Nanobody variants against ribosomal protein uL1

The target is large ribosomal subunit protein uL1 from Methanoculleus marisnigri.

Target sequence: MVDKTSIQEAVKTALSKAPERKFKESVDITVNLRNIDMSQPKNRIDETIHLPNGFDNVKIAVLGKGDIVTQAKEVNVDLIIGPEEIERLGGEPREARKVAGEYRFFLAETAMMPLVGRYLGVRLGPRGRMPMPVPQGMDIRPIVQRLRSSVKIRTKDKKVFHTKVGTSGMEPEQIAENIDAVLHRVESVLESGTMNIHSVYVKTTMGPAVRVI

Starting nanobody, numbered sequentially along the chain: EVQLVESGGGVVQPGRSLRLSCAASGFTFEFSTMHWVRQAPGKGLEWIGNIFPFQFAEYNPSLKSLVTISRDDSTNTLYLQMNSLRAEDTAIYYCARAYQGSGYDGDLNSLYSWGKGTLVTVSS

Predicted complex (target, then binder):
């Protein structure tokens, strides 16, 4: 696999080639795979990767009514909804779909799981967004903190995936460390490891792609 | 590579208890929903139960009183505790991994990483 120095150089190049903008951009990678049949569910990638250098756009929703709500407020969880709102969203398909698409990780008290299944399952299930159940009394604050620094990789049936690995305001070394973490995880989950990776590109949202591999 | 390795199988007398282990590596175990599935001789696959992240388990209703699933995220290990074993519990026992946000209600089609299994024989 490409070493961290080579990744950092590609990141620096991508950042230097980005057009000047008034606001910071995302920095993304594209990973193209080879020698693997993604039509087979066993070959698909569905991983949550903890990045060494987090960034500010991972949205988390918490579904519950007890102590989990107090904890969620303490760590500024992006959406907190209780049983009445779960039921209401079941009758609002467009809003439920928007929530399912906007929020990356869902946590729910175990008591909420029947309601979630009944009212939101159709919207969350197909997107892979069904909540992780949280037992009564569990401290969610470290879980939320860890999820804030995590990205989810999914290939579905395509031999390509894209993921955000940082923002243009981050140091290139920080972005390179994130890219390295993603590539190591991809290598570890694939049957042939490095041989299943065809190419990797890095770019800012509006900038040109720069080859890493 | 993703690896799931079951252990703890063997011959056990009826009425006894047995604990199976599944050692996991090569993926983010703590955020994965893990499953136990068994296959008796000449039969199809039977879902035993799952365990979500954070220790919440669901069970096949017909087995719920006989089994307990647990996990240790610090050692990436999945466990199946079986009690009051009977001859019909003779089977190959597999651990398996589901896609995140799937694998509810014993949907075996959502399972995509499987161990090679460990044989449990319940015999006098």
């Amino acid at each position: 696999m490409v070493d961290k120095t080579s990744i950092q150089e590609a990141v620096k190049t991508a950042l230097s080639k980005a057009p000047e903008r008034k606001f910071k951009e995302s920095v993304d990678i594209t990973v193209n795979l080879r020698n693997i049949d993604m039509s087979q569910p066993k070959n698909r990638i569905d991983e949550t990767i903890h990045l060494p250098n987090g960034f500010d756009n991972v949205k988390i929703a918490v579904l519950g009514k007890g102590d989990i709500v107090t904890q969620a407020k303490e760590v500024n969880v992006d959406l907190i909804i209780g049983p009445e709102e779960i039921e209401r969203l079941g009758g609002e398909p467009r809003e439920a779909r928007k929530v399912a698409g906007e929020y990356r990780f869902f946590l729910a008290e175990t008591a909420m799981m029947p309601l979630v299944g009944r009212y939101l399952g159709v919207r969350l299930g197909p997107r892979g967004r069904m909540p992780m159940p949280v037992p009564q009394g569990m401290d969610i604050r470290p879980i939320v903190q860890r999820l804030r620094s995590s990205v989810k990789i999914r290939t579905k049936d395509k031999k390509v995936f894209h993921t955000k690995v940082g923002t243009s305001g981050m140091e290139p070394e920080q972005i390179a460390e994130n890219i390295d973490a993603v590539l190591h995880r991809v290598e570890s989950v694939l049957e042939s490891g490095t041989m299943n990776i065809h190419s990797v590109y890095v770019k800012t949202t509006m900038g040109p792609a720069v080859r890493v591999i | 590579e993703v690896q799931l390795v079951e252990s703890g199988g063997g011959v056990v007398q009826p009425g006894r208890s047995l604990r199976l282990s599944c050692a996991a590596s090569g993926f983010t175990f703590e955020f994965s929903t893990m499953h136990w599935v068994r296959q008796a001789p000449g039969k199809g696959l039977e879902w035993i139960g799952n365990i979500f992240p954070f220790q919440f388990a669901e069970y096949n209703p017909s087995l719920k009183s006989l089994v307990t699933i647990s996990r240790d995220d610090s050692t990436n290990t999945l466990y199946l505790q079986m009690n009051s074993l009977r001859a019909e519990d003779t089977a190959i026992y597999y651990c398996a991994r589901a896609y995140q946000g799937s694998g509810y209600d014993g949907d075996l089609n959502s399972l995509y990483s499987w161990g090679k299994g460990t044989l449990v024989t319940v015999s006098s």

All structures and binding outcomes here are computer predictions, not measurements.

True or false: T28N/G101D is predicted to cost the binder some binding.

Result: True, predicted binding falls, and the starting design remains the reference, the best so far. In CDR1, Thr28 hydrogen-bonds to the target's Thr48 backbone and Arg185, while Gly101 in CDR3 only grazes the target. The mutant cannot be placed reliably, and either change could be responsible.

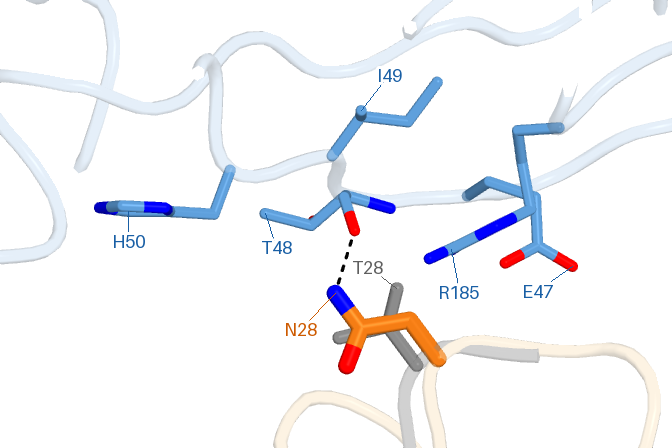
T28N, with the old side chain gray, the new one orange, and target residues including Thr48 and Arg185 blue. Only one of the repeated predictions is pictured each time, with dashes for its possible hydrogen bonds; the text goes by what most predictions agree on, which may be fewer bonds.

Is the F54Y mutant predicted to bind more tightly than the reference?

Result: No, modelled binding is weaker. Phe54 in CDR2 rests against target Met132, Met138 and Ile143. A hydroxyl may be unwelcome among these nonpolar side chains with the ring in this position, though the mutant's own contacts are uncertain.

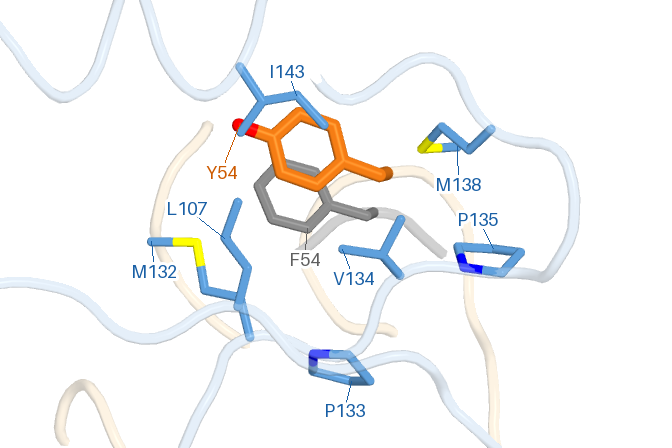
F54Y beside target Met132, Met138 and Ile143.

Is T28S/E58L a mutant you would regret ordering?

Result: No, it improves predicted binding and becomes the reference. Ser28 keeps the hydrogen bond to the target's Thr48 backbone, loses the one to Arg185, and bonds to Glu47 through its own backbone. Neither Glu58 nor Leu58 in CDR2 makes steady contact, but nearby Phe56 now reaches target Pro135. The gain cannot be assigned to either change alone.

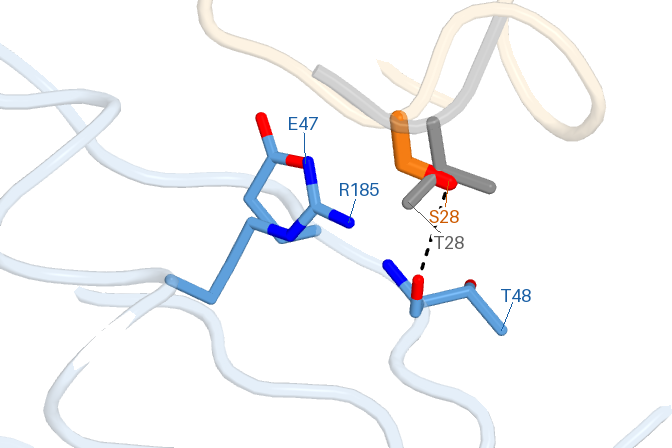
T28S near target Glu47, Thr48 and Arg185.

Would F27N/Q100V help or hurt the interaction?

Result: It is predicted to hurt. Phe27 in CDR1 only brushes the target, whereas Gln100 in CDR3 lies against target Asp46 and hydrogen-bonds to it through the binder's backbone. Branched, nonpolar valine may suit that spot poorly, but there is no dependable structure to check.

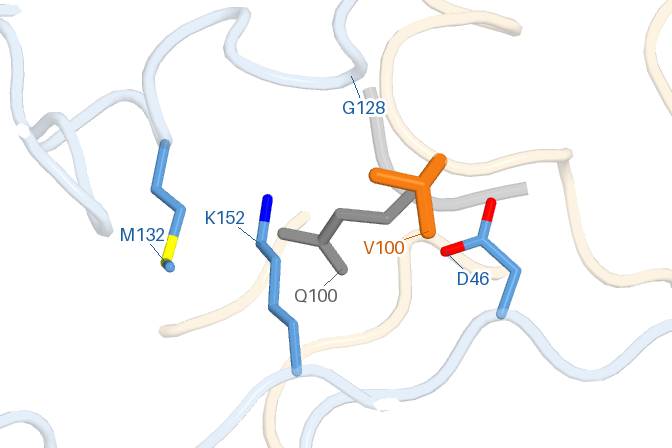
Q100V near target Asp46 and Lys152.

True or false: F31Y/Y99D would weaken predicted binding.

Result: True, the model loses binding. Phe31 in CDR1 nestles against target Thr48, Arg146 and Leu147. Tyr99 in CDR3 contacts target Pro41 and Arg44 and hydrogen-bonds to the Pro41 backbone. The new arrangement is unclear; either the added hydroxyl or the lost ring could disturb packing.

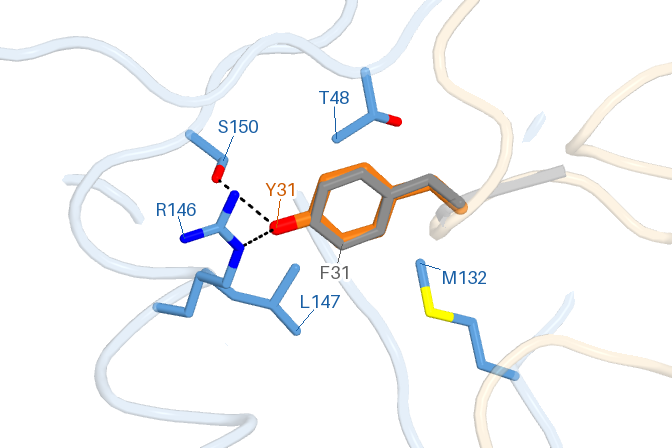
F31Y beside target Thr48, Arg146 and Leu147.

Does F54W bind the target more tightly than the reference in the model?

Result: No, predicted binding is essentially unchanged, and Phe54 stays. Trp54 keeps the contacts with target Met132, Met138 and Ile143 and adds Leu107. This hydrophobic patch seems to accept a larger ring without rewarding it.

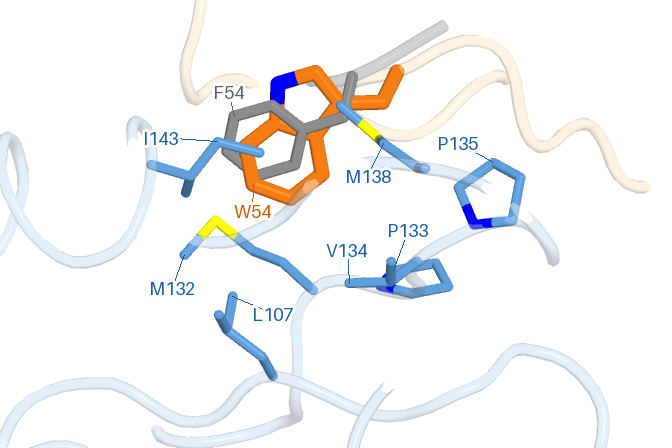
F54W among target Leu107, Met132, Met138 and Ile143.

Would you regret ordering E30D/Q100N?

Result: Probably, since predicted binding gets worse. Glu30 in CDR1 forms a salt bridge with target Arg146, and the binder's Gln100 meets target Asp46. Both changes keep the functional group but shorten the side chain by a carbon, so reach may matter, although the mutant's geometry is unresolved.

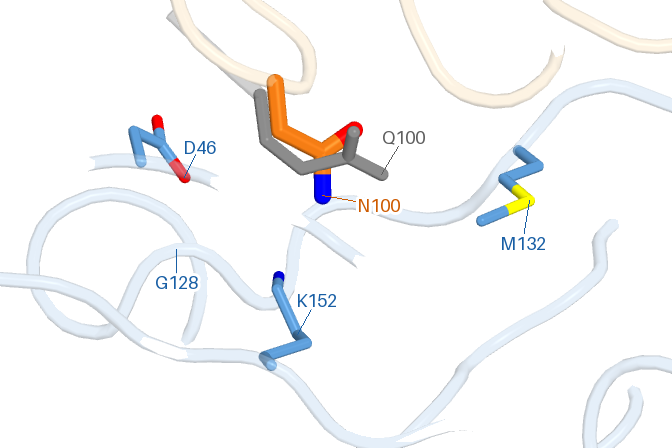
Q100N near target Asp46 and Lys152.

Would N109D/Y112A help or hurt at the interface?

Result: Neither, really; predicted binding holds, and the pair is not carried forward. In CDR3, position 109 has no lasting contact before or after. Ala112 gives up tyrosine's packing against target Pro41 and Lys42, and the binder's Val2 leaves target Val189, so these contacts appear dispensable.

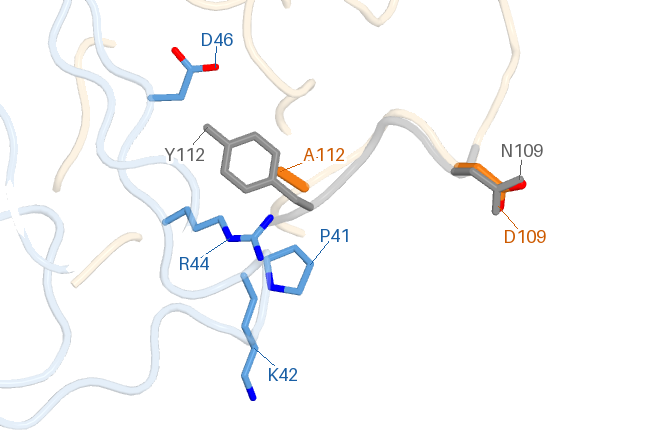
N109D/Y112A with target Pro41, Lys42, Arg44 and Asp46.

True or false: E30D/F52I is expected to cost binding.

Result: True, and the predicted loss is large. The binder's salt-bridging Glu30 is shortened again, and CDR2 loses the Phe52 ring that lies on target Pro133. Aromatic rings pack well against proline, which isoleucine may not reproduce, but no trustworthy structure confirms this.

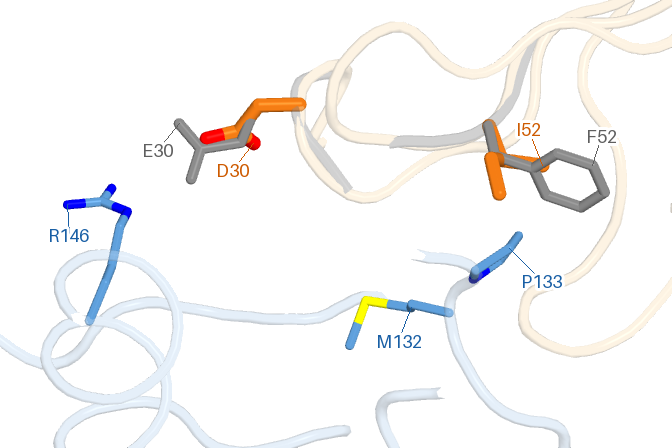
E30D/F52I laid onto the reference's pose, near target Pro133 and Arg146.

Is S28F expected to bind more tightly than the reference?

Result: No, computed binding is weaker. The binder's Ser28 hydrogen-bonds with a target strand at Glu47 and Thr48. Phenylalanine has no hydroxyl and is probably too bulky so near the strand, though its placement is uncertain.

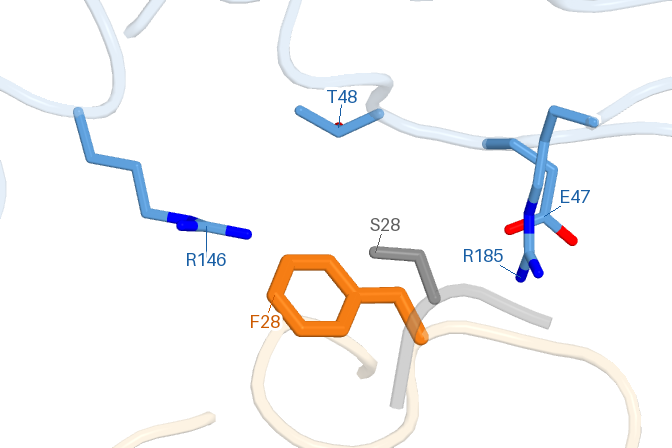
S28F beside target Glu47 and Thr48.

Is R97L/G101M an order you would regret?

Result: Probably; predicted binding gets far worse. Arg97 in CDR3 forms a salt bridge with target Glu47 and hydrogen-bonds to the Asp46 backbone, and a leucine side chain can do neither. Methionine also adds bulk where the binder's Gly101 skims target Met130. Without a reliable complex, both explanations remain open.

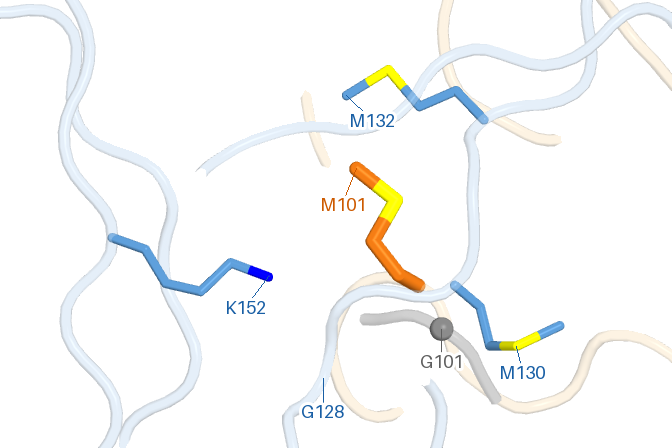
G101M near target Gly128, Met130 and Met132.

Would Q100E/Y112D help or hurt the interaction?

Result: It hurts, by prediction. Glu100 brings negative charge to a binder position beside target Asp46, and Asp112 removes the ring that meets target Pro41 and Lys42. Losing that ring is tolerated in N109D/Y112A, so the added charges are the likelier cause, although the new contacts are unknown.

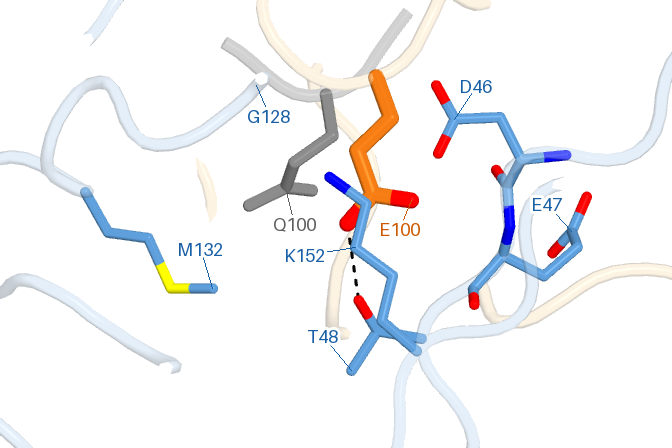
Q100E near target Asp46, Glu47 and Lys152.

True or false: S28Q/Y99A would reduce modelled binding.

Result: True, predicted binding drops sharply. Glutamine may be too long for the place Ser28 occupies against the target strand, while Ala99 lacks the ring and hydroxyl with which Tyr99 engages target Pro41 and Arg44. The model settles on no clear arrangement, and the effects cannot be separated.

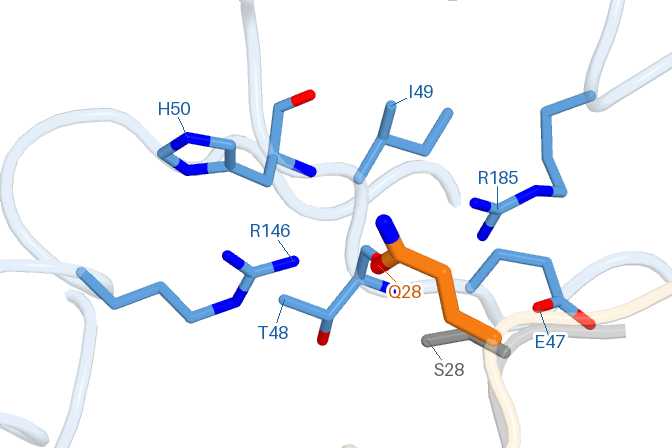
S28Q beside target Glu47, Thr48 and Arg185.

Does the F56H mutant bind more tightly than the reference in the model?

Result: Yes, it is predicted to bind far more tightly and becomes the reference. In CDR2, Phe56 touches target Thr110, Pro133 and Pro135, whereas His56 lies along the target loop at Pro135, Gly137 and Met138. The smaller, more polar ring may suit this loop better.

Other contacts shift too, and may contribute. The binder's Ser28 gains hydrogen bonds to target Glu47 and Arg185, its Phe31 reaches target His50, and its Val2 leaves target Val189. Its Phe54 parts from target Met132 and Met138 and now sits against Pro142, Ile143 and Arg146.

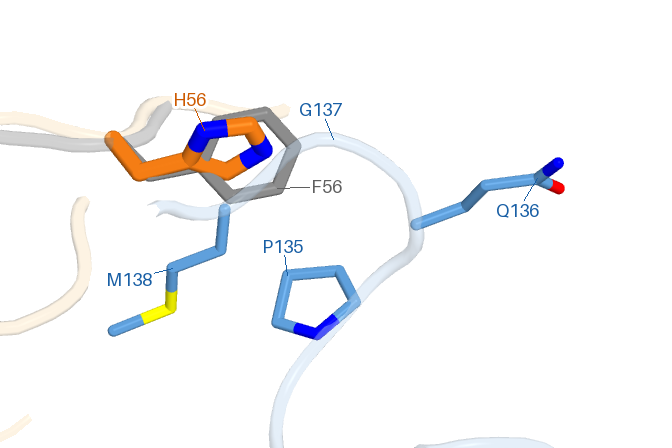
F56H, with the old binder laid onto the new pose, near target Pro135, Gly137 and Met138.

Would you regret ordering P53M/F54Y?

Result: No, predicted binding improves, and this mutant becomes the reference. In CDR2, Met53 keeps proline's contact with target Met132 and extends to Ile143, plausibly filling hydrophobic space. Tyr54 stays on target Pro142 and Ile143 but loses Arg146, and the binder's Ser28 loses its bond to target Arg185. F54Y alone fares worse in the starting design, so either the ring's new location accommodates a hydroxyl or Met53 may outweigh its cost.

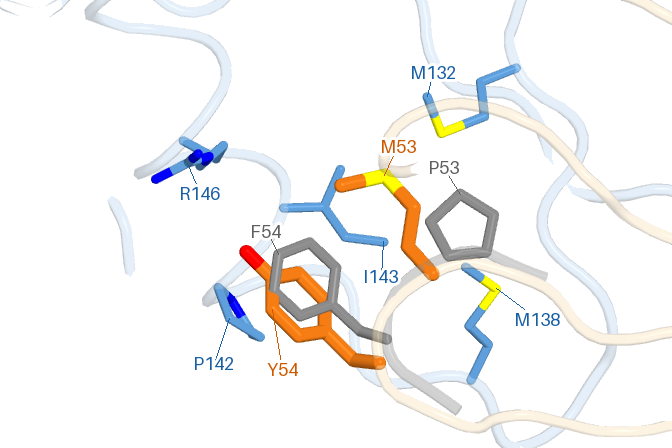
P53M/F54Y beside target Met132, Pro142 and Ile143.

Would F31N help or hurt the interaction?

Result: It hurts predicted binding badly. The binder's Phe31 spans Thr48 and His50 on a target strand and Arg146 and Leu147 on a target helix. The mutant cannot be positioned with confidence, but small, polar asparagine presumably fails to fill that space.

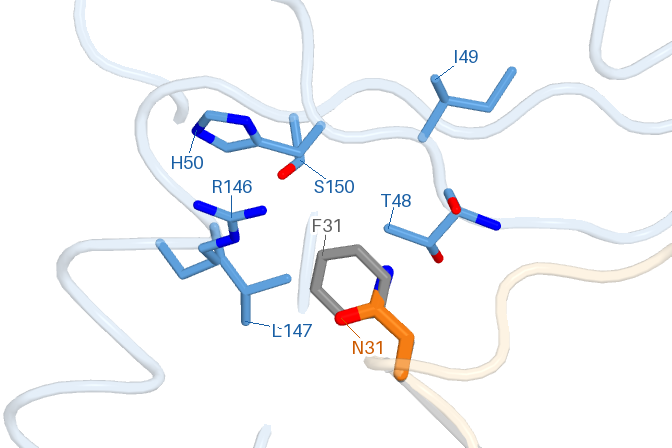
F31N laid onto the reference's pose, near target Thr48, His50, Arg146 and Leu147.

The best design overall carries T28S/P53M/F54Y/F56H/E58L. It is predicted to bind far better than the start, with moderate confidence in its modelled interface.

Final sequence: EVQLVESGGGVVQPGRSLRLSCAASGFSFEFSTMHWVRQAPGKGLEWIGNIFMYQHALYNPSLKSLVTISRDDSTNTLYLQMNSLRAEDTAIYYCARAYQGSGYDGDLNSLYSWGKGTLVTVSS

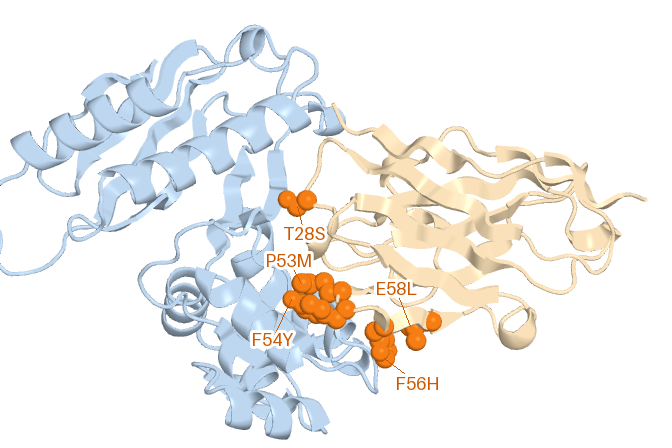
The final complex, with the target pale blue, the binder pale orange, and side chains that differ from the start as orange spheres.

In CDR1, the predictions favor a small hydrogen-bonding residue, such as serine, at binder position 28 against target Glu47 and Thr48, and phenylalanine at 31 between strand and helix. In CDR2 they favor histidine at 56 on the target's Gly137 and Met138, supported by Phe52, Met53, Tyr54 and Leu58 over the largely nonpolar surface from target Met132 to Ile143. They also favor keeping the binder's Glu30 and Arg97 opposite target Arg146 and Glu47, and its Gln100, which ends up hydrogen-bonded to target Lys152 and the Met130 backbone. Evidence for those three comes only from paired changes.

The predictions argue against a bulky residue at binder position 28 or a small polar one at 31 and, less certainly, against shortening Glu30, removing the ring at 52 or adding negative charge at 99 to 101. A change that fares poorly in one design may still be worth retesting once its surroundings have shifted.